# Shaping a nanobody against a Cyanidiaceae histone H1

The starting design is a nanobody that lies across a helical face of histone H1 from Cyanidiaceae, gripping it with CDR2, CDR3 and part of its framework. All structures and binding effects described here are calculated, not measured.

Target, possibly a single domain: MVGNNTEAGMAKFLELKAAFEDVYEDTTKFFEKGNKAAAVRARKKLLRLREIAQEMRVLIQQTKAQLEQEHKTARTSGGGGGLGADNQVSMGE

Starting nanobody: QVQLVESGGGLVQAGGSLRLSCTASGYDLRKMVIAWYRQAPGKERELVAAIFRSGEIEYADSVKGRFTISRDNTKNTVSLQMDSLKPEDTAVYYCNALGQRPSDYRIAKFWGQGTQVTVSS

Modelled complex:
Amino acid sequence: MVGNNTEAGMAKFLELKAAFEDVYEDTTKFFEKGNKAAAVRARKKLLRLREIAQEMRVLIQQTKAQLEQEHKTARTSGGGGGLGADNQVSMGE
Amino acid sequence: QVQLVESGGGLVQAGGSLRLSCTASGYDLRKMVIAWYRQAPGKERELVAAIFRSGEIEYADSVKGRFTISRDNTKNTVSLQMDSLKPEDTAVYYCNALGQRPSDYRIAKFWGQGTQVTVSS
């Protein structure tokens, strides 16, 4: 069985949810209560959320590339089925 | 800095129960996302359960219905109640905390040293 980076993926997802909770708190204070200091904090926290989201995008791409390489190796070792696989596109990643 | 300490591990027969605890010095766990991970010999570390500041909880499919994560705010403790234990639950269990740094709002991550859980058949 090929690995799909489950620990790293779930850990990054927990970071994303944690950062979202932080943003939600200050967004609510600003839009519901008019707390102007919360607006400043919310904008900064949104920058951190964006960074974590980008890290997740990178992790997904790296994992996809690794899985595609593993599928190519399995096929070239003489045991591969060619059922619907587009392995040339996968190897271009 | 934050020191996380796990306790409650040990040897138990299949079908038995254990309660793991995670405590911290210097920081308020109520303001953190707390997760339990485990690592069995020869396997990669995996998420077991997490509890968020909102009270939202996530479980791995393999432990749903058997494990319960909970937070005791009066003791600054997060616990993992593990019931109906199976030999495949044998692992080192780690407490992980995610907190927001006030200075730059980045997520700080802290790990405990781990506690061994061994389930014999």

Residues are numbered sequentially along each chain, not by an antibody scheme, and mutations are always in the binder.

The binder's Leu47, Ala50, Phe52 and Leu98 gather around the target's Leu14. CDR2 also pairs charges with target Lys17, Asp22 and Glu25, while CDR3 reaches a basic stretch running from target Arg41 to Arg48.

## The acidic patch and its neighbours

What does R53H + S54Y + Y105G do? Arg53 forms salt bridges with target Asp22 and Glu25, Ser54 hydrogen-bonds to target Glu21, and Tyr105 rests against the basic stretch. The result is a large predicted loss, with no reliable placement on the target. Histidine is mostly neutral, so weaker charge pairing may contribute.

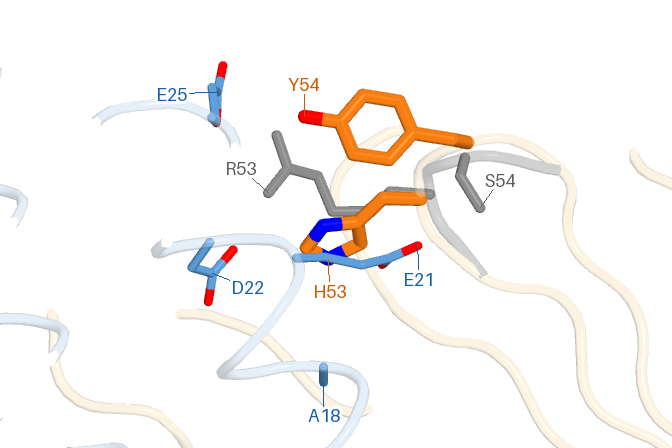
R53H and S54Y overlaid on the earlier pose near target Glu21, Asp22 and Glu25, with old side chains gray, new ones orange and target residues blue. Each close-up shows one of several predicted models, with close polar atoms joined by dashes; a bond that most other predictions lack is treated as absent in the text.

How does E56I + Q100R + I107Y fare? Glu56 pairs with target Lys17, Gln100 hydrogen-bonds to target Asp22 and Lys45, and Ile107 only grazes target Ala18, Ala19, Asp22 and Ile52. A predicted gain makes this the best design so far. Tyr107 settles against target Glu15, Ala18, Ala19 and Ile52, hydrogen-bonding to Asp22 and the alanines' backbone. Arg100 forms a salt bridge with Asp22, though it sits near the positive Lys45. Together these probably outweigh the salt bridge that Ile56 gives up.

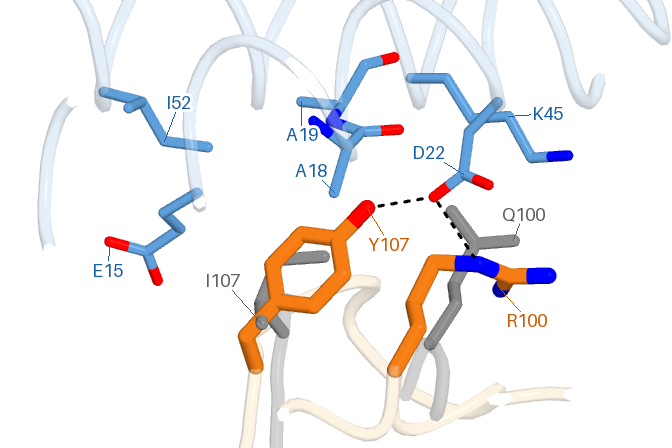
I107Y and Q100R among target Glu15, Ala18, Ala19, Asp22, Lys45 and Ile52.

Where does F52Y + S54E + R106E lead? Phe52 covers target Leu14, Lys17, Ala18 and Glu21, Ser54 bonds to Glu21, and Arg106 lies against the like-charged target Arg48. It leads to a large predicted loss and an uncertain complex. Glu106 could complement Arg48, but Glu54 would face another acid, which may cost more.

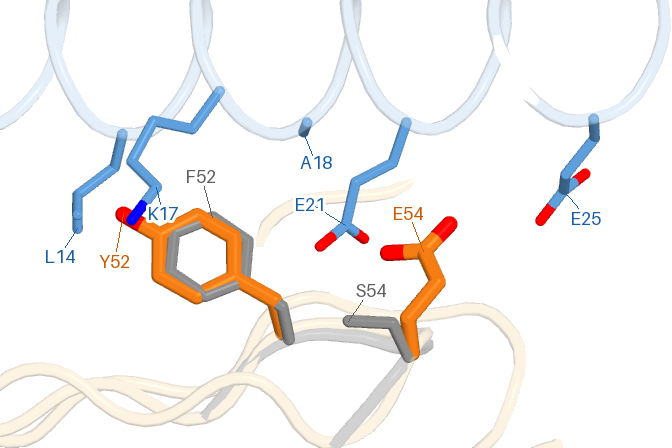
F52Y and S54E on the earlier pose, beside target Leu14, Lys17, Ala18 and Glu21.

## Where CDR3 meets the helices

What comes of R53H + I56A + Y107K? Arg53 pairs with target Asp22 and Glu25, Ile56 brushes target Lys17 and Glu21, and Tyr107 occupies the site by target Ala18 and Ala19. This brings a predicted loss, and the binder shifts. Lys107 finds no lasting partner, His53 forms no salt bridges, and Ala56 remains peripheral. Losing both ring and charge pairs likely loosens the grip around Asp22.

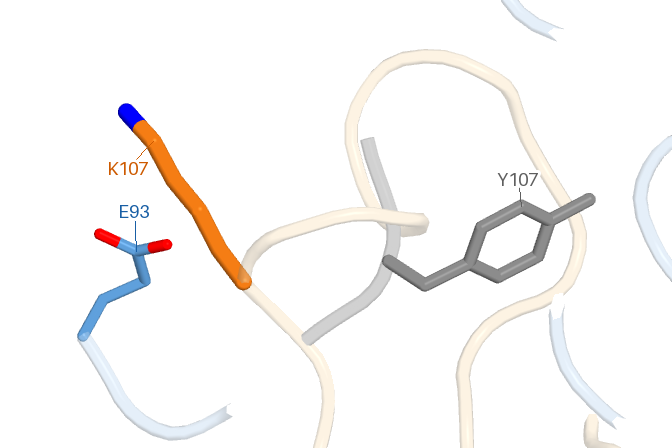
Y107K with the old binder laid onto the new pose, and target Glu93 drawn.

And F52N + E58K + Y107I? Phe52 covers target Leu14, Glu58 pairs with target Lys17, and Tyr107 bonds to target Asp22. The predicted loss is large, and no dependable pose emerges. The starting design accommodates Ile107, so a smaller, polar residue 52 and a lysine facing Lys17 probably add to the damage.

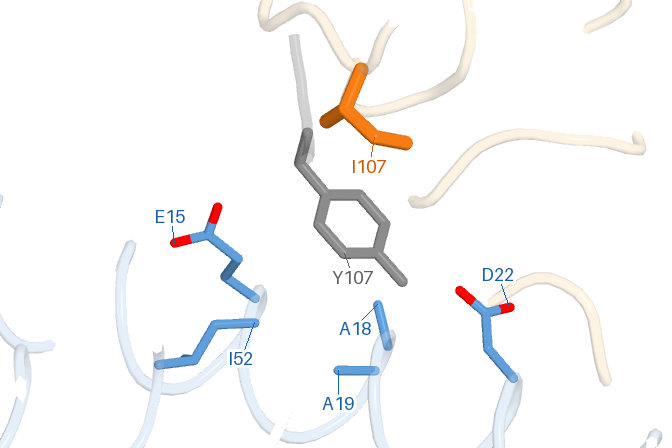
Y107I on the earlier pose, by target Glu15, Ala18, Ala19, Asp22 and Ile52.

What about V33T + I56M + Y105W? Val33 skims target Ala18, Ile56 skims target Lys17 and Glu21, and Tyr105 leans on target Lys44, Lys45 and Arg48. The binder can no longer be placed with confidence, a large predicted loss. The old contacts do not explain so great an effect.

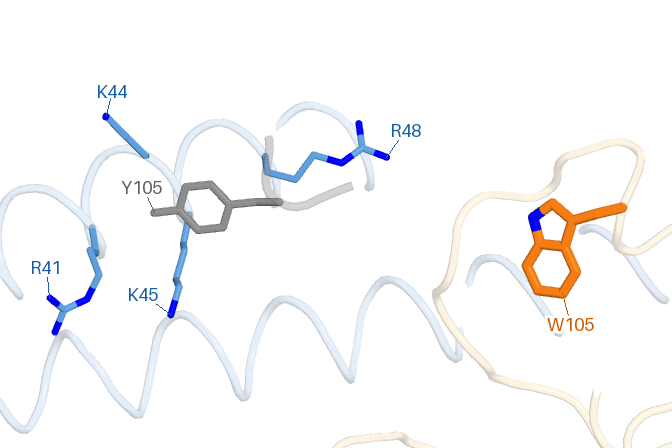
Y105W on the earlier pose, facing target Arg41, Lys44, Lys45 and Arg48.

How does L98P + Y105W + Y107R turn out? Leu98 touches target Leu14 and Glu15, Tyr105 meets the basic stretch, and Tyr107 lies over target Ala18 and Ala19. A large predicted loss follows, with the pose unresolved. Proline may distort the base of CDR3, and arginine may fit the alanine surface less well than a ring.

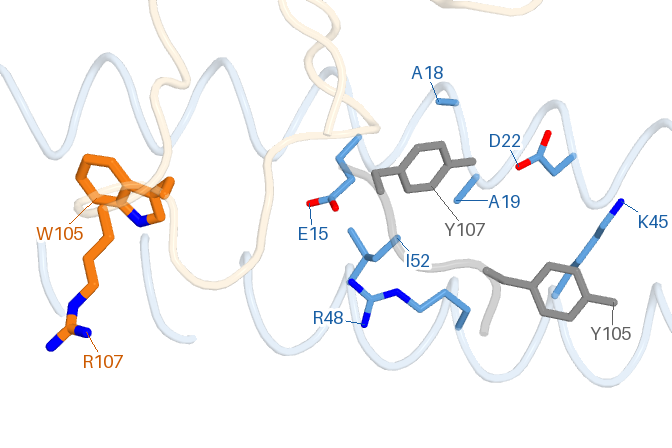
Y107R and Y105W on the earlier pose, near target Glu15, Ala18, Asp22, Lys45 and Arg48.

## Around the target's Leu14 and Ala18

What happens with F52Y + S54A + L98M? Phe52 and Leu98 flank target Leu14, and Ser54 bonds to target Glu21. There is a large predicted loss, although the binder stays docked. Tyr52 keeps the ring's contacts and adds a hydrogen bond to target Lys17, Met98 keeps leucine's partners, and Ala54 bonds to Glu21 only through its backbone. Elsewhere, binder Glu44 lets go of target Gly3 and Thr6. These modest differences hardly account for the size of the loss.

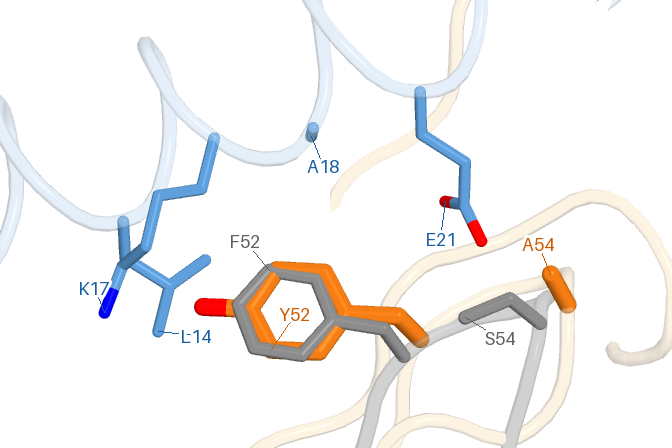
F52Y and S54A beside target Leu14, Lys17, Ala18 and Glu21.

What is the effect of R53Y + R100S + Y107H? All three old side chains meet target Asp22, the arginines through salt bridges and the tyrosine through a hydrogen bond. The model gives a large predicted loss and no trustworthy pose. Removing both positive charges from this acidic patch is a plausible cause.

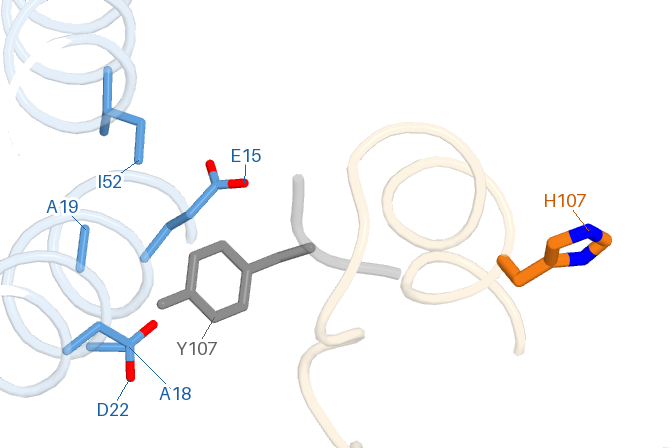
Y107H on the earlier pose, near target Glu15, Ala18, Ala19, Asp22 and Ile52.

How does the interface respond to F52L + L98I + Y107K? Phe52 and Leu98 contact target Leu14, while Phe52 and Tyr107 share target Ala18. Its arrangement becomes uncertain, and the predicted loss is large. Removing both rings probably leaves too little flat surface against the helix.

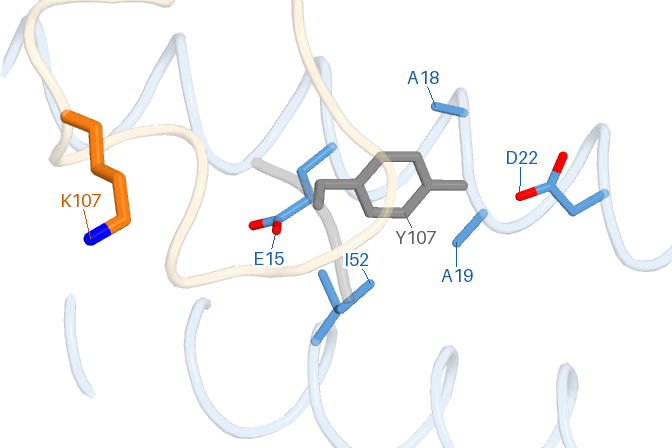
Y107K on the earlier pose, by target Glu15, Ala18, Ala19, Asp22 and Ile52.

## CDR2 along Lys17 and Glu21

What follows from L29V + R53K + I56E? Leu29 has no regular target contact, Arg53 pairs with target Asp22 and Glu25, and Ile56 just reaches target Lys17 and Glu21. This is a predicted gain, and it becomes the best design so far. Lys53 keeps the salt bridges, and Val29 stays off the interface. Glu56, the original residue, pairs with Lys17 again despite the nearby negative Glu21. That restored pair is the likeliest reason, though it is not tested alone.

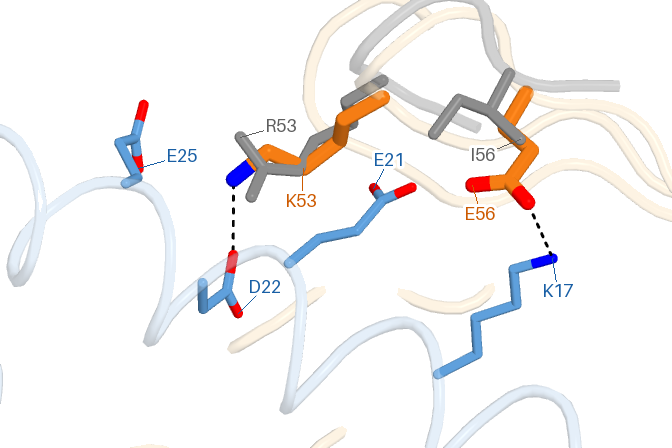
R53K and I56E facing target Lys17, Glu21, Asp22 and Glu25.

What does F52D + S54A + Y105K bring? Phe52 spans target Leu14 to Glu21, Ser54 bonds to Glu21, and Tyr105 rests on target Lys44, Lys45 and Arg48. It brings a large predicted loss, without a credible pose. Aspartate would put an acid near Leu14 and Glu21, and lysine a positive charge among others, so both look mismatched.

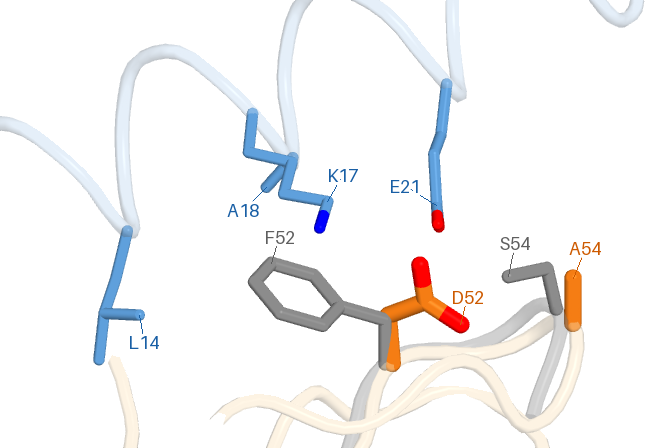
F52D and S54A on the earlier pose, near target Leu14, Lys17, Ala18 and Glu21.

How does S54F + L98I + Y105W compare? Ser54 bonds to target Glu21, Leu98 touches target Leu14 and Glu15, and Tyr105 lies along the basic stretch. It comes out as a predicted loss. Phe54 spreads over target Glu21, Tyr24 and Glu25 but hydrogen-bonds only through its backbone. Ile98 loses Glu15, and Trp105 trades target Arg48 for Arg41. The added bulk apparently fails to repay the contacts surrendered.

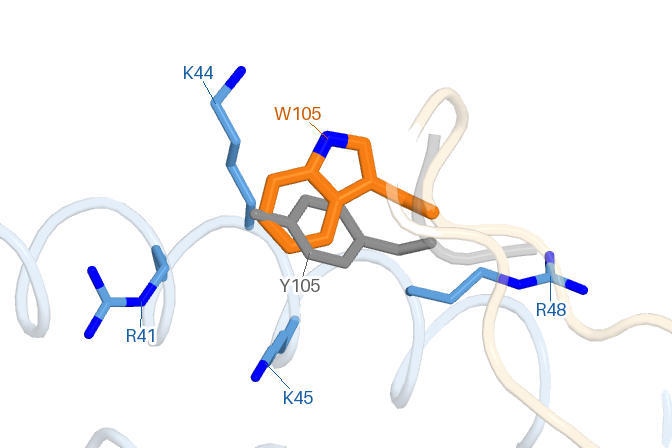
Y105W against target Arg41, Lys44, Lys45 and Arg48.

What about A35F + F52Q + E58W? Ala35 lightly touches target Leu14, Phe52 covers it, and Glu58 pairs with target Lys17. No convincing complex forms, and the predicted loss is large. Phe35 may crowd Leu14, while the other mutations remove a nonpolar cover and a charge pair.

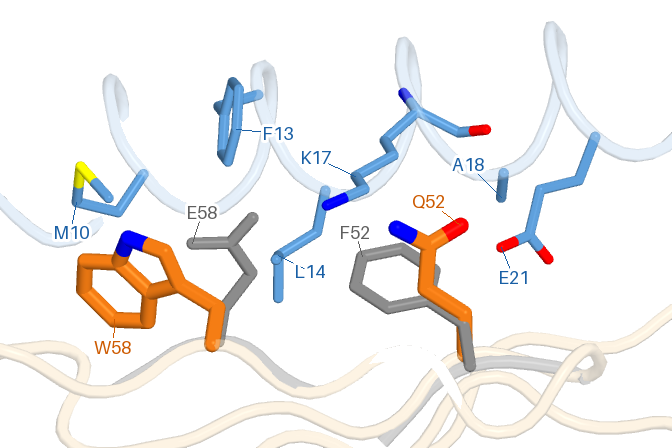
F52Q and E58W on the earlier pose, near target Met10, Phe13, Leu14, Lys17 and Glu21.

## CDR3 beside the basic stretch

Where does S54I + R106K + Y107V take the design? Ser54 bonds to target Glu21, Arg106 lies against target Arg48, and Tyr107 reaches from target Glu15 to Ile52. A large predicted loss comes with a shifted pose. Val107 merely grazes Ile52, Lys106 scarcely meets Arg48, and Ile54 bonds to Glu21 through its backbone alone. Valine seems too short to fill the tyrosine's site.

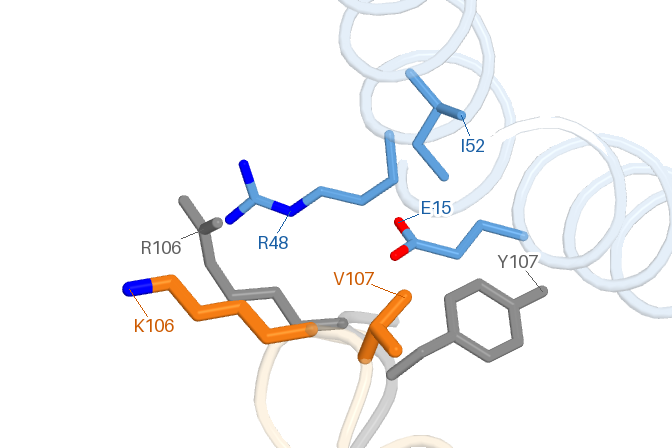
Y107V and R106K near target Glu15, Arg48 and Ile52, with the old binder laid onto the new pose.

What results from V33P + Y105I + Y107H? Val33 brushes target Ala18, Tyr105 meets the basic stretch, and Tyr107 bonds to target Ala19 and Asp22. The predicted loss is large, leaving the binder's position in doubt. Histidine may lack tyrosine's reach, and proline could disturb the strand leaving CDR1.

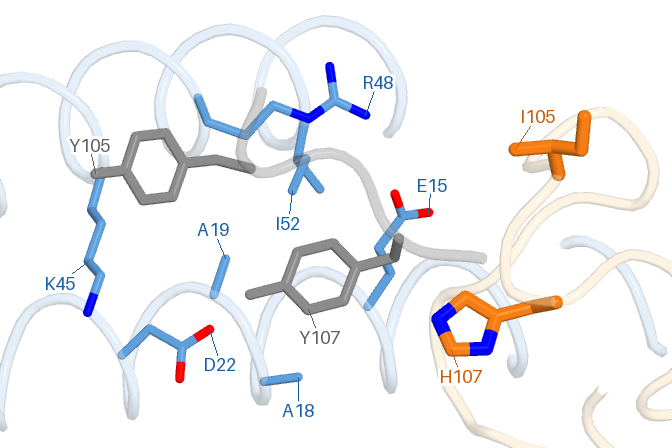
Y107H and Y105I on the earlier pose, near target Glu15, Ala19, Asp22, Lys45 and Arg48.

And D28P + Y105Q + K109H? Asp28 makes no steady contact, Tyr105 leans on target Lys44, Lys45 and Arg48, and Lys109 only grazes target Ala11. These mutations give a predicted gain and are carried forward as the best design so far. His109 nestles against Ala11 and target Glu15, hydrogen-bonding to the latter. Gln105 keeps only Arg48, and Pro28 stays clear of the target. The histidine's closer fit may be responsible, and a ring at 105 appears dispensable.

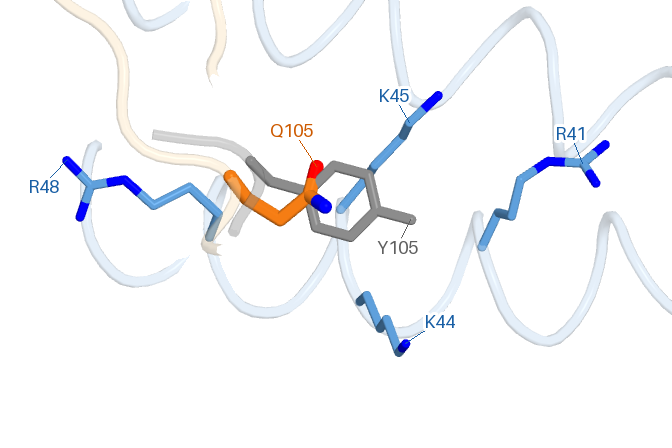
Y105Q beside target Arg41, Lys44, Lys45 and Arg48.

## The helix face from Met10 to Glu21

What does F52L + E56R + E58I do? Phe52 covers target Leu14, Lys17, Ala18 and Glu21, and both glutamates pair with Lys17. It produces a predicted loss. Leu52 no longer reaches Leu14 or Ala18, Arg56 brings a like charge close to Lys17, and Ile58 touches that lysine without pairing. Contacts with the target's N-terminal loop also rearrange. Thinner cover and lost charge complementarity probably both matter.

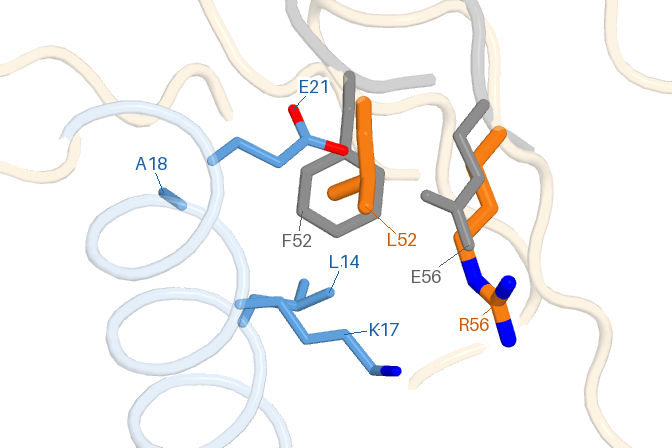
F52L and E56R beside target Leu14, Lys17, Ala18 and Glu21.

How does A35W + S54R + E58L fare? Ala35 sits at the edge of target Leu14, Ser54 bonds to target Glu21, and Glu58 pairs with target Lys17. The outcome is a large predicted loss with no settled pose. Arginine could suit Glu21, but tryptophan may not fit beside Leu14, and leucine cannot form the salt bridge.

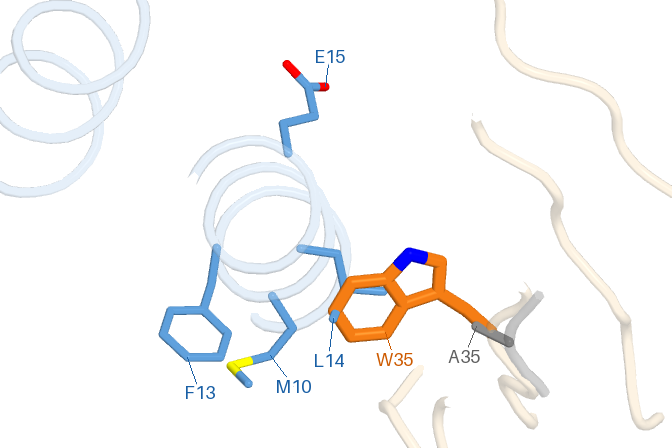
A35W on the earlier pose, near target Met10, Phe13, Leu14 and Glu15.

## What this target wants

The best design overall carries D28P + L29V + R53K + Q100R + Y105Q + I107Y + K109H. It shows a large predicted gain over the start, with a confidently modelled interface.

Its sequence: QVQLVESGGGLVQAGGSLRLSCTASGYPVRKMVIAWYRQAPGKERELVAAIFKSGEIEYADSVKGRFTISRDNTKNTVSLQMDSLKPEDTAVYYCNALGRRPSDQRYAHFWGQGTQVTVSS

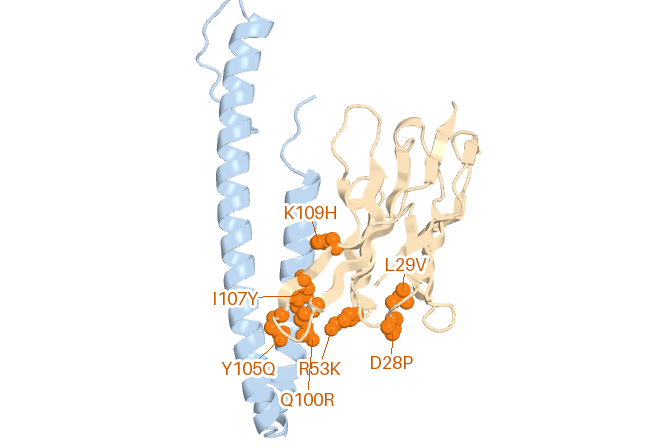
The final complex, with the target pale blue, the binder pale orange and side chains that differ from the start as orange spheres.

Because mutations always arrive in groups, each position's role is an inference. The predictions favor a nonpolar centre, with binder Leu47, Ala50, Phe52 and Leu98 around target Leu14, and Tyr107 lying over target Ala18 and Ala19 while bonding to Asp22. Every trial that replaces Phe52, Leu98 or Tyr107 gives a predicted loss.

Around that centre, they favor matched polar partners: glutamates at binder positions 56 and 58 for target Lys17, positive side chains at 53 and 100 for target Asp22, a small hydroxyl at 54 for target Glu21, and histidine at 109 for target Glu15. Glutamine serves at 105 beside target Arg48, and framework Glu44 and Arg45 hold the target from Gly3 to Glu7.

The predictions argue against bulky rings at binder position 35, positive charges facing target Lys17, stripping the positive charges from around target Asp22, and short or charged replacements for the rings at binder positions 52 and 107.